Mutating an antibody Fv against Gordonia acylphosphatase

The target is acylphosphatase from Gordonia sp.: MSATQQRLTAWVHGHVQGVGFRWWTRSRALELGLVGYAANQADGRVLVVAEGPRADLDQLVDWLRNGNTPGQVTLVVDDFSVARRDLQGFHER

The starting antibody Fv is: VH: QVQLQQPGAELVKPGASVKLSCKASGYTIKDLAVNWVKQRPGQGLEWIGNIYPVISQTHYNEKFKNKATLTVDTSSSTAYMQLSSLTSDDSAVYYCANILSKRGYWGQGTLVTVSA VL: DIVMTQAAPSVPVTPGESVSISCRSSKSLQRRYAPANLYWFLQRPGQSPQLLIYRVSYRASGVPDRFSGSGSGTAFTLRISRVEAEDVGVYYCLQENKQLLTFGAGTKLELK

This is the structural model for those sequences.
């Protein structure tokens, strides 16, 4: 139980709203034991915020970029920062 | 606590179909993919396929795409795999599992015996 | 289609020795920003498989540190130092790519 916690902020572009993408993202995050959320944005993107060990966050990003997602992901812009530890569970927003 | 509950055994005749169940408790079945794995006696593990419940997305090993059909009934918290046109080669233990989960939830397996 | 090969069907070992179990993929599993989606499972006699190692080298919860994983590209290794009787069983590698999974054929660890 040792890994340093980090915070992922990922902006997911593509045909990603109304297609089950937030549910899919949440399901993948739960498999990894991550906390956070996936939220539809007014401009058509999905914002993914997750916290956990860097290795698990890296796997989530890989699945967002290269997984067989609902809809179609065209670009993921990701950023890592210090965990705030203010998240509980993983939610669709 | 999380459990994936499977019946212990099924005895079936060649040419028939069987529908294997996998009942989830301790978590919401719609939250995670359910994977199915075959293991013949004394042999290795063979991935059959998975189902992503809410979006009803399925993926199959090409070897099994005409043999297995995966479904989930979220109201009964149960995943199913139907195996069709059974032969002796289908005699095996079949596991359901959340394979990629770090907690590694696996059912105990159902022994299917196809007997003439 | 990615094929996973575990060339040794069994490996005999004396308690206290160290052993390595190899797994090869037919295509590179290399990732730019993450370890390969390469996993190791142990199936003890009469039991369901259990996760040992995820993403090449990370131990699952409760797995002793005498288990370690390494590798990249097409070649991966599970090392077990100071083998104990409870380590008997069959070790499987597994890869995931775009939600399609492939097991290796397994390597049986036998004490003697």
């Amino acid at each position: 139980m040792s890994a340093t916690q980090q915070r992922l902020t990922a902006w997911v572009h593509g045909h990603v709203q109304g297609v089950g993408f937030r549910w899919w993202t949440r399901s993948r995050a739960l498999e990894l034991g991550l906390v956070g959320y996936a939220a539809n944005q007014a401009d058509g993107r999905v914002l993914v915020v997750a916290e956990g060990p860097r290795a698990d966050l890296d796997q989530l990003v890989d699945w967002l970029r290269n997984g067989n997602t609902p809809g179609q992901v065209t670009l993921v812009v990701d950023d890592f920062s210090v965990a705030r530890r203010d998240l509980q569970g993983f939610h669709e927003r | 606590q999380v459990q994936l509950q499977q019946p212990g055994a099924e005895l079936v005749k060649p040419g028939a179909s069987v529908k294997l169940s996998c009942k989830a408790s301790g978590y919401t079945i719609k939250d995670l993919a359910v994977n199915w794995v075959k293991q013949r006696p004394g042999q290795g593990l063979e991935w059959i396929g998975n189902i992503y419940p809410v979006i009803s997305q399925t993926h199959y090993n090409e070897k099994f795409k005409n043999k297995a059909t995966l479904t989930v009934d979220t109201s009964s918290s149960t995943a199913y795999m139907q195996l069709s046109s059974l032969t002796s080669d289908d005699s095996a233990v079949y596991y359901c599992a959340n394979i990629l989960s770090k907690r590694g939830y696996w059912g105990q397996g159902t022994l299917v015996t196809v007997s003439a | 289609d990615i094929v996973m090969t575990q060339a040794a069907p069994s490996v005999p070992v004396t308690p206290g020795e160290s052993v390595s179990i190899s797994c090869r993929s037919s295509k590179s599993l290399q990732r730019r920003y993450a370890p390969a989606n390469l996993y190791w499972f142990l199936q003890r006699p009469g039991q369901s498989p259990q996760l040992l190692i995820y993403r090449v080298s990370y131990r699952a919860s409760g797995v002793p540190d005498r288990f370690s994983g390494s590798g990249s590209g097409t070649a991966f290794t599970l090392r077990i130092s100071r083998v104990e009787a409870e380590d008997v069983g069959v070790y499987y590698c597994l890869q995931e790519n775009k939600q399609l999974l492939t097991f290796g054929a397994g390597t049986k660890l036998e004490l003697k």

The site spans a helical stretch from W23 to L32, another from A55 to N66, and the loop residues G20, N68, T69 and P70. Numbering is sequential along each chain. Binder residues carry VH or VL, and all others belong to the target. Every structure and outcome here comes from computation, and none from experiment. Each variant is built on and compared with the incumbent, the best design so far.

What happens with D to E at position 31 and V to S at position 54, both in VH? The variant ranks far worse and has no reliable modelled pose. VH D31, in CDR-H1, forms a salt bridge with R26, and VH V54, in CDR-H2, rests against W23. Lengthening the acid may upset its fit, and serine offers tryptophan less nonpolar surface, but their effects cannot be separated.

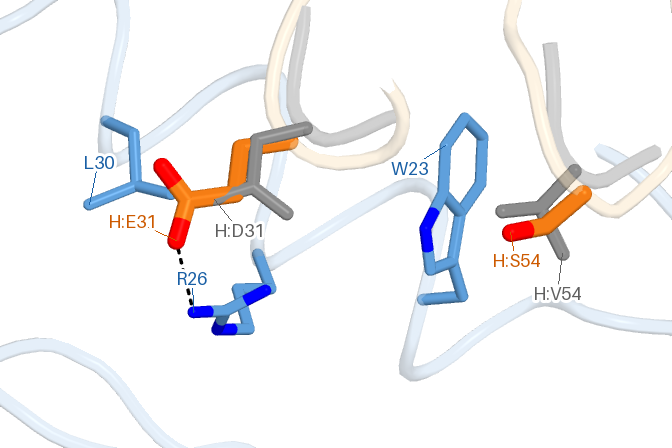
VH D to E at position 31 and V to S at position 54 near W23, R26 and L30, with old side chains gray, new ones orange and target residues blue. In every panel, a dashed line is a polar contact in that particular model; the description keeps to bonds found in a majority of the models.

How do R to N at position 55 and E to S at position 96, both in VL, fare? They come out far behind in the prediction, with no dependable pose. VL R55, in CDR-L2, pairs with D56 and hydrogen-bonds to Q59 and the A55 backbone, while VL E96 only grazes W63. Asparagine lacks arginine's reach and charge, making it the likelier cause.

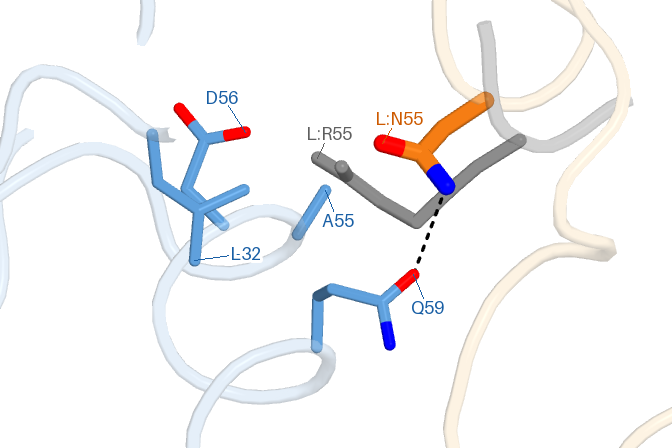
VL R to N at position 55, with L32, A55, D56 and Q59.

What about V to Q at position 54 of VH with R to Y at position 55 of VL? This variant scores below the incumbent. VH Q54 keeps the W23 contact and adds a hydrogen bond. VL Y55 lies against L32, D56 and Q59 but gives up arginine's salt bridge and hydrogen bonds, and CDR-H1 loses backbone bonds to W23 and S27. The lost polar contacts probably outweigh the gains.

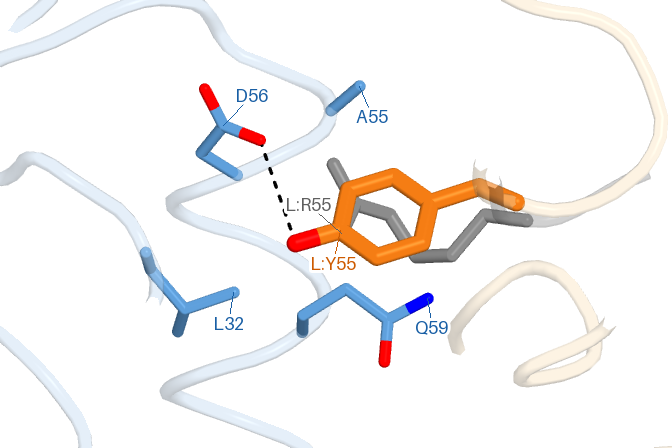
VL R to Y at position 55, with L32, A55, D56 and Q59.

Where do E to I at position 96 and Q to K at position 99 of VL lead? The design ranks worse. Neither new CDR-L3 residue holds a steady contact, whereas VL Q99 touches W24 and hydrogen-bonds to the N68 backbone. VH Q57 also loses its bond to N68, suggesting a looser hold on that loop.

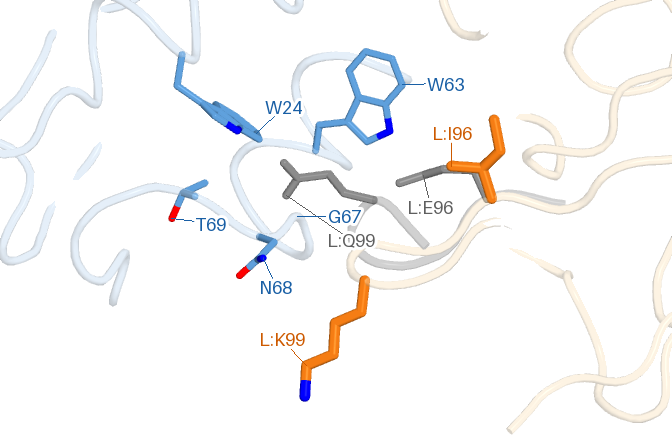
VL E to I at position 96 and Q to K at position 99, with W24, W63 and N68.

What is the effect of I to V at position 55 and S to K at position 101 of VH? The pair scores far below the incumbent, and the pose becomes uncertain. VH I55 covers G20 and W23, which the shorter valine may struggle to reach. VH S101, in CDR-H3, brushes E31, and although lysine complements that charge, it may be too large here.

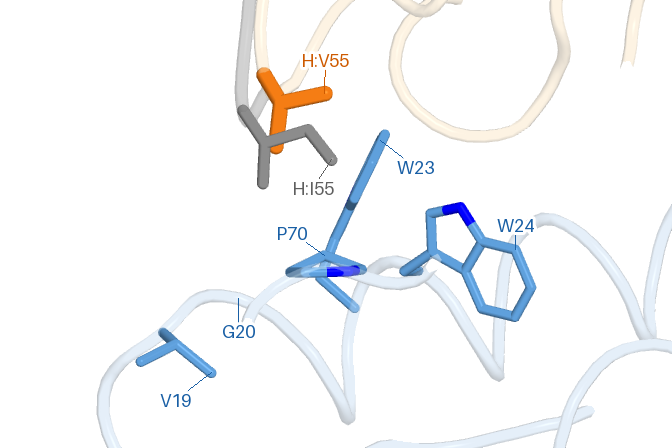
VH I to V at position 55, with G20, W23 and W24.

How does the Fv respond to D to Y at position 31 and L to V at position 100 of VH? It falls far behind in the prediction and cannot be placed reliably. Tyrosine removes the charge that pairs with R26 and adds bulk. VH L100 only skims E31 and W63, though it could also help shape CDR-H3.

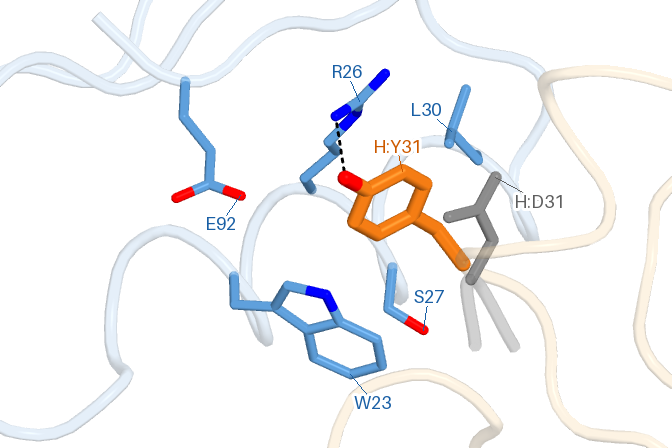
VH D to Y at position 31, with W23, R26, S27 and L30.

What follows from K to L at position 102 of VH and K to E at position 98 of VL? The variant ranks far worse, without a trustworthy pose. VH K102 makes a salt bridge with D56 and a backbone hydrogen bond with E31, while VL K98 lightly touches N66 to N68. Leucine cannot form the bridge, and together the mutations make the binder more negative against an acid-rich site, which may be unfavorable.

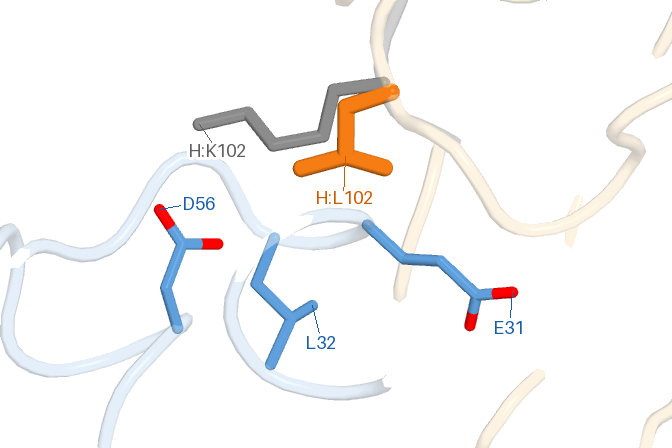
VH K to L at position 102, laid onto the earlier design's pose, with E31, L32 and D56.

How does D to Y at position 31 do alongside A to S at position 33, both in VH? It scores far below the incumbent, again with no settled pose. VH A33 has only marginal contact with S27 and E31. The repeated result casts suspicion on tyrosine replacing the R26 salt bridge, without isolating it.

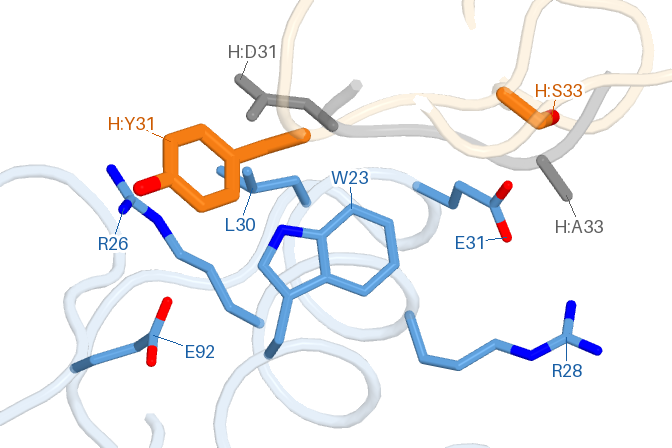
VH D to Y at position 31 and A to S at position 33, with R26, L30 and E31.

What comes of Q to F at position 57 and S to A at position 101 of VH? The variant comes out ahead in the prediction and becomes the incumbent. VH F57 trades a hydrogen bond to the N68 backbone for contact with W24, N68, T69 and P70, and aromatic rings generally suit tryptophan and proline surfaces. VH A101 sits more firmly against E31. VH Y52 gains contact with W24 and S27 and a hydrogen bond to R28, while VH K30 loses its bond to W23. Either mutation may contribute.

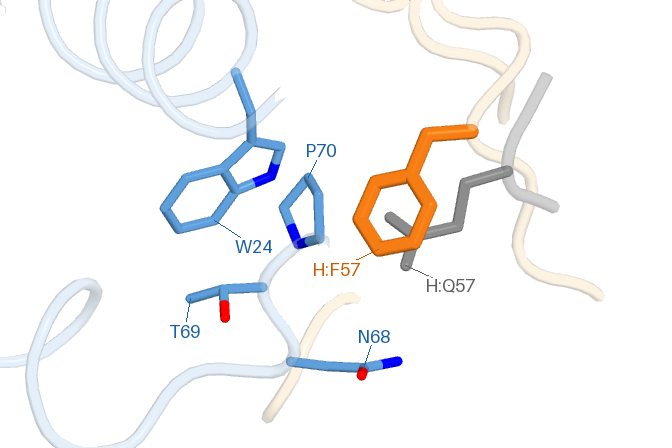
VH Q to F at position 57, with W24, N68, T69 and P70.

What about K to S at position 102 of VH with Y to S at position 54 of VL? The result is about level, so the incumbent stays. VH S102 keeps the backbone bond to E31 but loses the L32 contacts and D56 salt bridge. The framework residue VL Y54 gives up only a faint touch on D56. The lysine's bridge therefore seems dispensable in this setting.

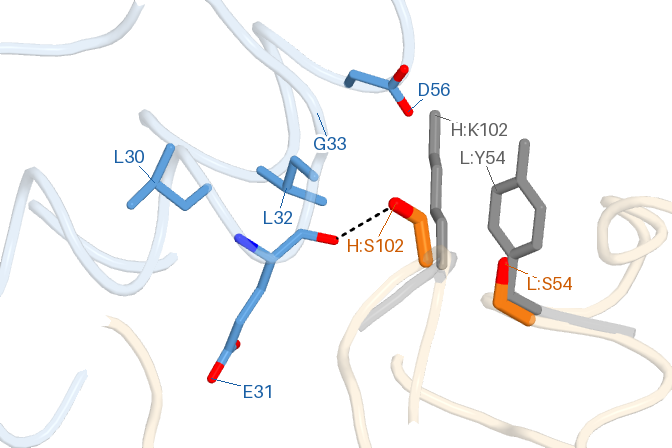
VH K to S at position 102 and VL Y to S at position 54, with E31, L32 and D56.

How do Y to K at position 52 of VH and R to W at position 55 of VL compare? They rank worse. VH K52 still reaches W23 and W24 but loses S27 and R28, whose positive charge may repel it. VL W55 lies against L32, D56 and Q59 with no salt bridge, as tyrosine did. The VH K102 backbone bond to E31 also disappears.

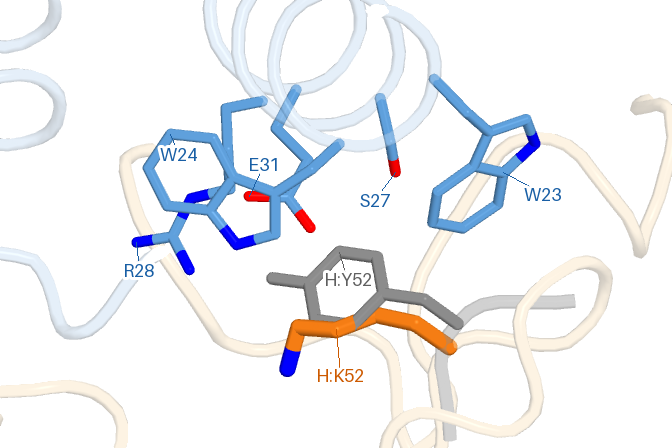
VH Y to K at position 52, with W23, W24, S27 and R28.

What results from S to L at position 56 and A to S at position 101 of VH? The design scores below the incumbent. VH position 56 has no lasting target contact with either residue. Restoring VH S101 weakens the contact with E31, while VH Y52 loses S27 and VH F57 loses W24. This hints that alanine helps seat the surrounding loops.

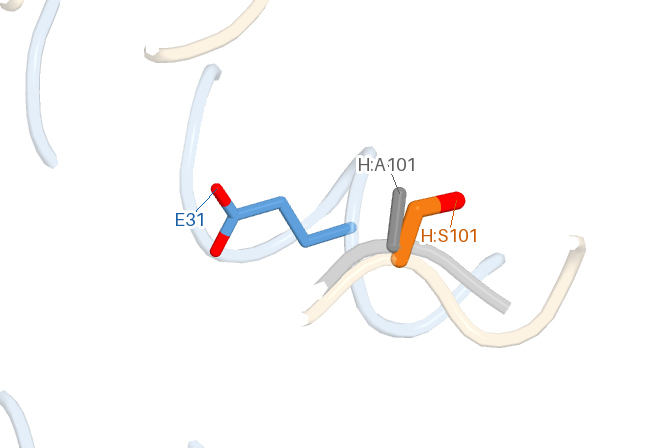
VH A to S at position 101, with E31.

What changes with Y to F at position 52 and A to P at position 101 of VH? The ranking is essentially unchanged, and neither mutation is kept. VH F52 retains W24, S27 and R28 but loses W23 and the hydrogen bond, suggesting that the ring matters more than the hydroxyl. VH P101 touches E31 and L32, and a backbone bond to E31 appears at VH A33 as one vanishes at VH K102.

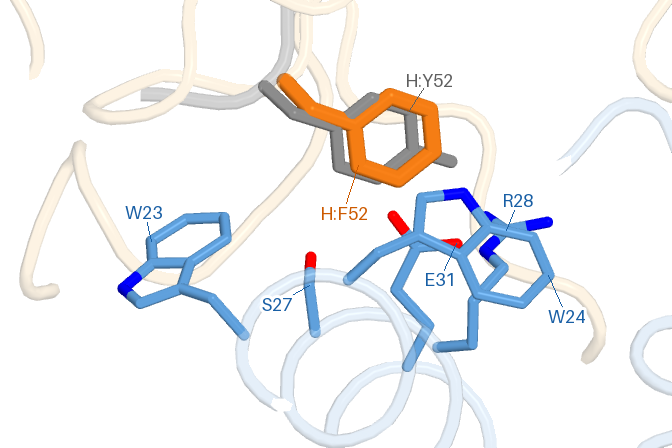
VH Y to F at position 52, with W23, W24, S27 and R28.

How does S to L at position 56 of VH fare with N to S at position 37 of VL? This variant ranks better, and both mutations are carried forward. VL N37, in CDR-L1, by now only skims Q59 and W63, whereas the shorter serine hydrogen-bonds to Q59. VL K98 also gains a bond to the N66 backbone. VH L56 remains out of steady contact, so serine is the more plausible contributor, though it is never tested alone.

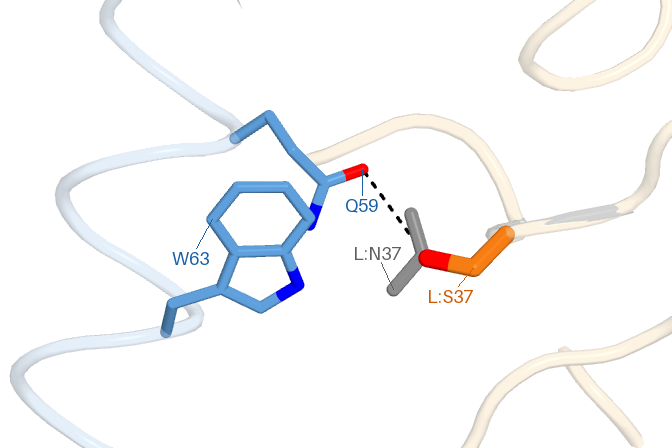
VL N to S at position 37, with Q59 and W63.

What do T to D at position 28 of VH and P to S at position 35 of VL do? They score above the incumbent and give the new one. Neither residue at VH position 28 steadily touches the target, and VL S35 merely brushes Q59, where proline brushed A55 and Q59. VH H59 loses its bond to N68, and VL R55 some contact with D56. The contacts do not explain the gain.

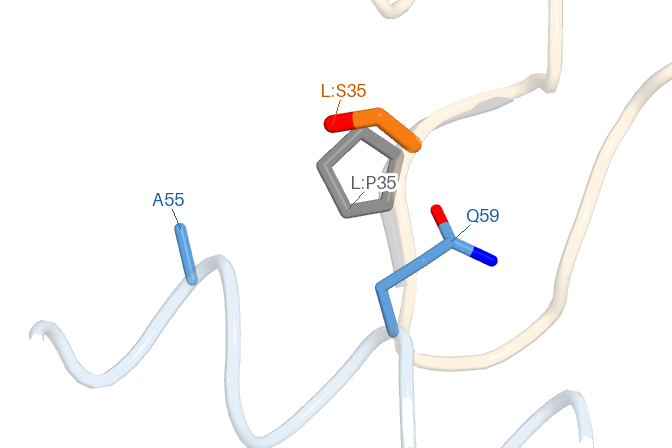
VL P to S at position 35, with A55 and Q59.

What happens when D to Y at position 31 of VH joins Q to L at position 99 of VL? The variant comes out behind in the prediction. VH Y31 lies against W23, R26 and L30 and keeps the backbone bond to S27, but has no salt bridge. VL L99 only grazes W24, R28 and N68, where glutamine rested against N68. VH Y52 also loses W24. Both sides may fit less well.

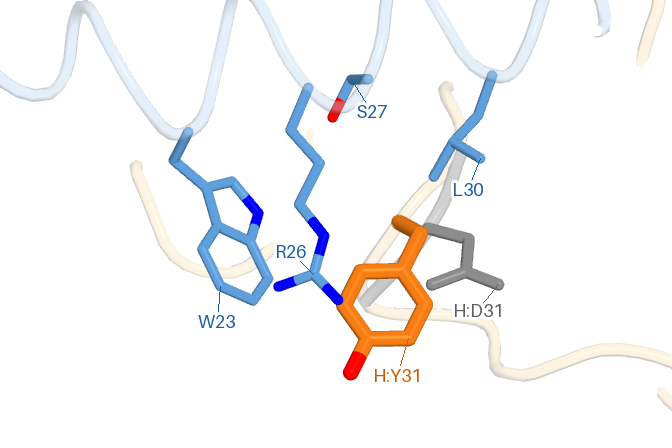
VH D to Y at position 31, with W23, R26, S27 and L30.

And D to Y at position 31 of VH with Q to F at position 99 of VL? That ranks far worse than the incumbent. VH Y31 now hydrogen-bonds to R26, and VL F99 presses against W24, R28 and N68. Yet VH Y52 loses W24, and VH I55 loses G20 and W24. Since only VL position 99 differs from the previous variant, phenylalanine appears less suitable than leucine, perhaps because it crowds CDR-H2 away from W24.

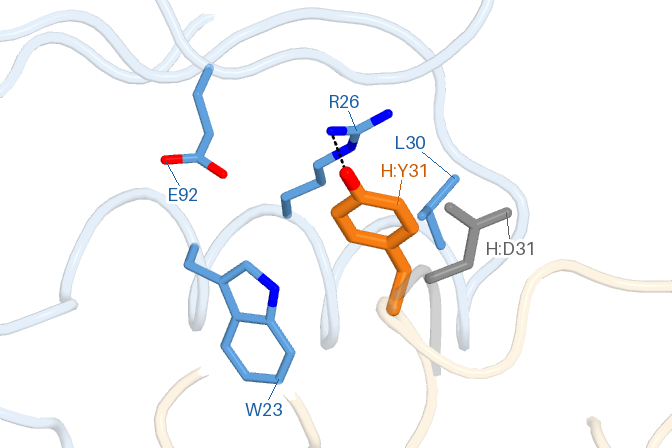
VH D to Y at position 31, with W23, R26 and L30.

How do D to E at position 31 and I to L at position 55 of VH perform? They score below the incumbent. VH E31 preserves aspartate's contacts, including the R26 salt bridge. VH L55 keeps G20 and W24 but loses W23. Side-chain shape probably matters, whether through leucine's different branching or glutamate's extra length.

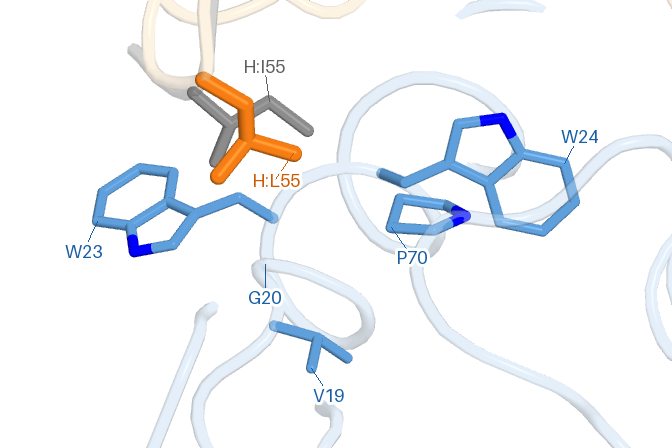
VH I to L at position 55, with G20, W23 and W24.

The best design overall ranks far better than the start and has a confidently predicted interface. In VH it carries T to D at position 28, S to L at position 56, Q to F at position 57 and S to A at position 101. In VL it carries P to S at position 35 and N to S at position 37.

Its sequence is: VH: QVQLQQPGAELVKPGASVKLSCKASGYDIKDLAVNWVKQRPGQGLEWIGNIYPVILFTHYNEKFKNKATLTVDTSSSTAYMQLSSLTSDDSAVYYCANILAKRGYWGQGTLVTVSA VL: DIVMTQAAPSVPVTPGESVSISCRSSKSLQRRYASASLYWFLQRPGQSPQLLIYRVSYRASGVPDRFSGSGSGTAFTLRISRVEAEDVGVYYCLQENKQLLTFGAGTKLELK

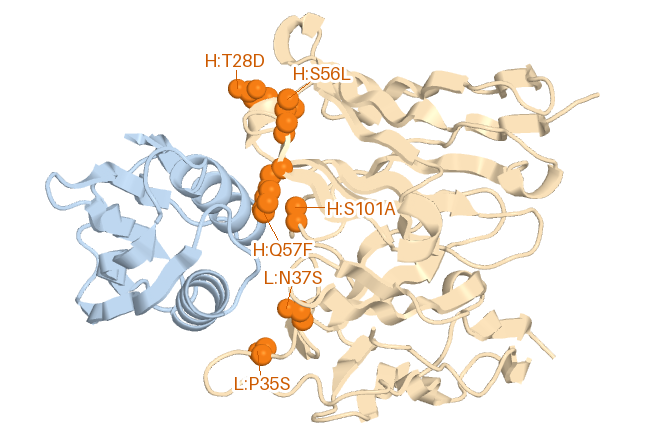
The final complex, with the target pale blue, the binder pale orange and side chains that differ from the start as orange spheres.

For this target, the predictions favor nonpolar and aromatic cover around W23, W24 and P70: VH V54, VH I55, VH F57 and a ring at VH position 52. Beside E31 they favor a compact nonpolar residue at VH position 101, alanine or possibly proline. They also favor complementary charges, with VH D31 facing R26 and VL R55 facing D56. VL R31 pairs with D62 but is never varied, and the VH K102 bridge to D56 appears less essential. Near N68 they favor keeping VL Q99.

Because mutations come in pairs, these preferences remain inferences. The predictions argue against replacing VH D31, VH I55 or VL R55, placing lysine at VH position 52 or 101, and adding an aromatic ring at VL position 99, even when the replacement makes new contacts.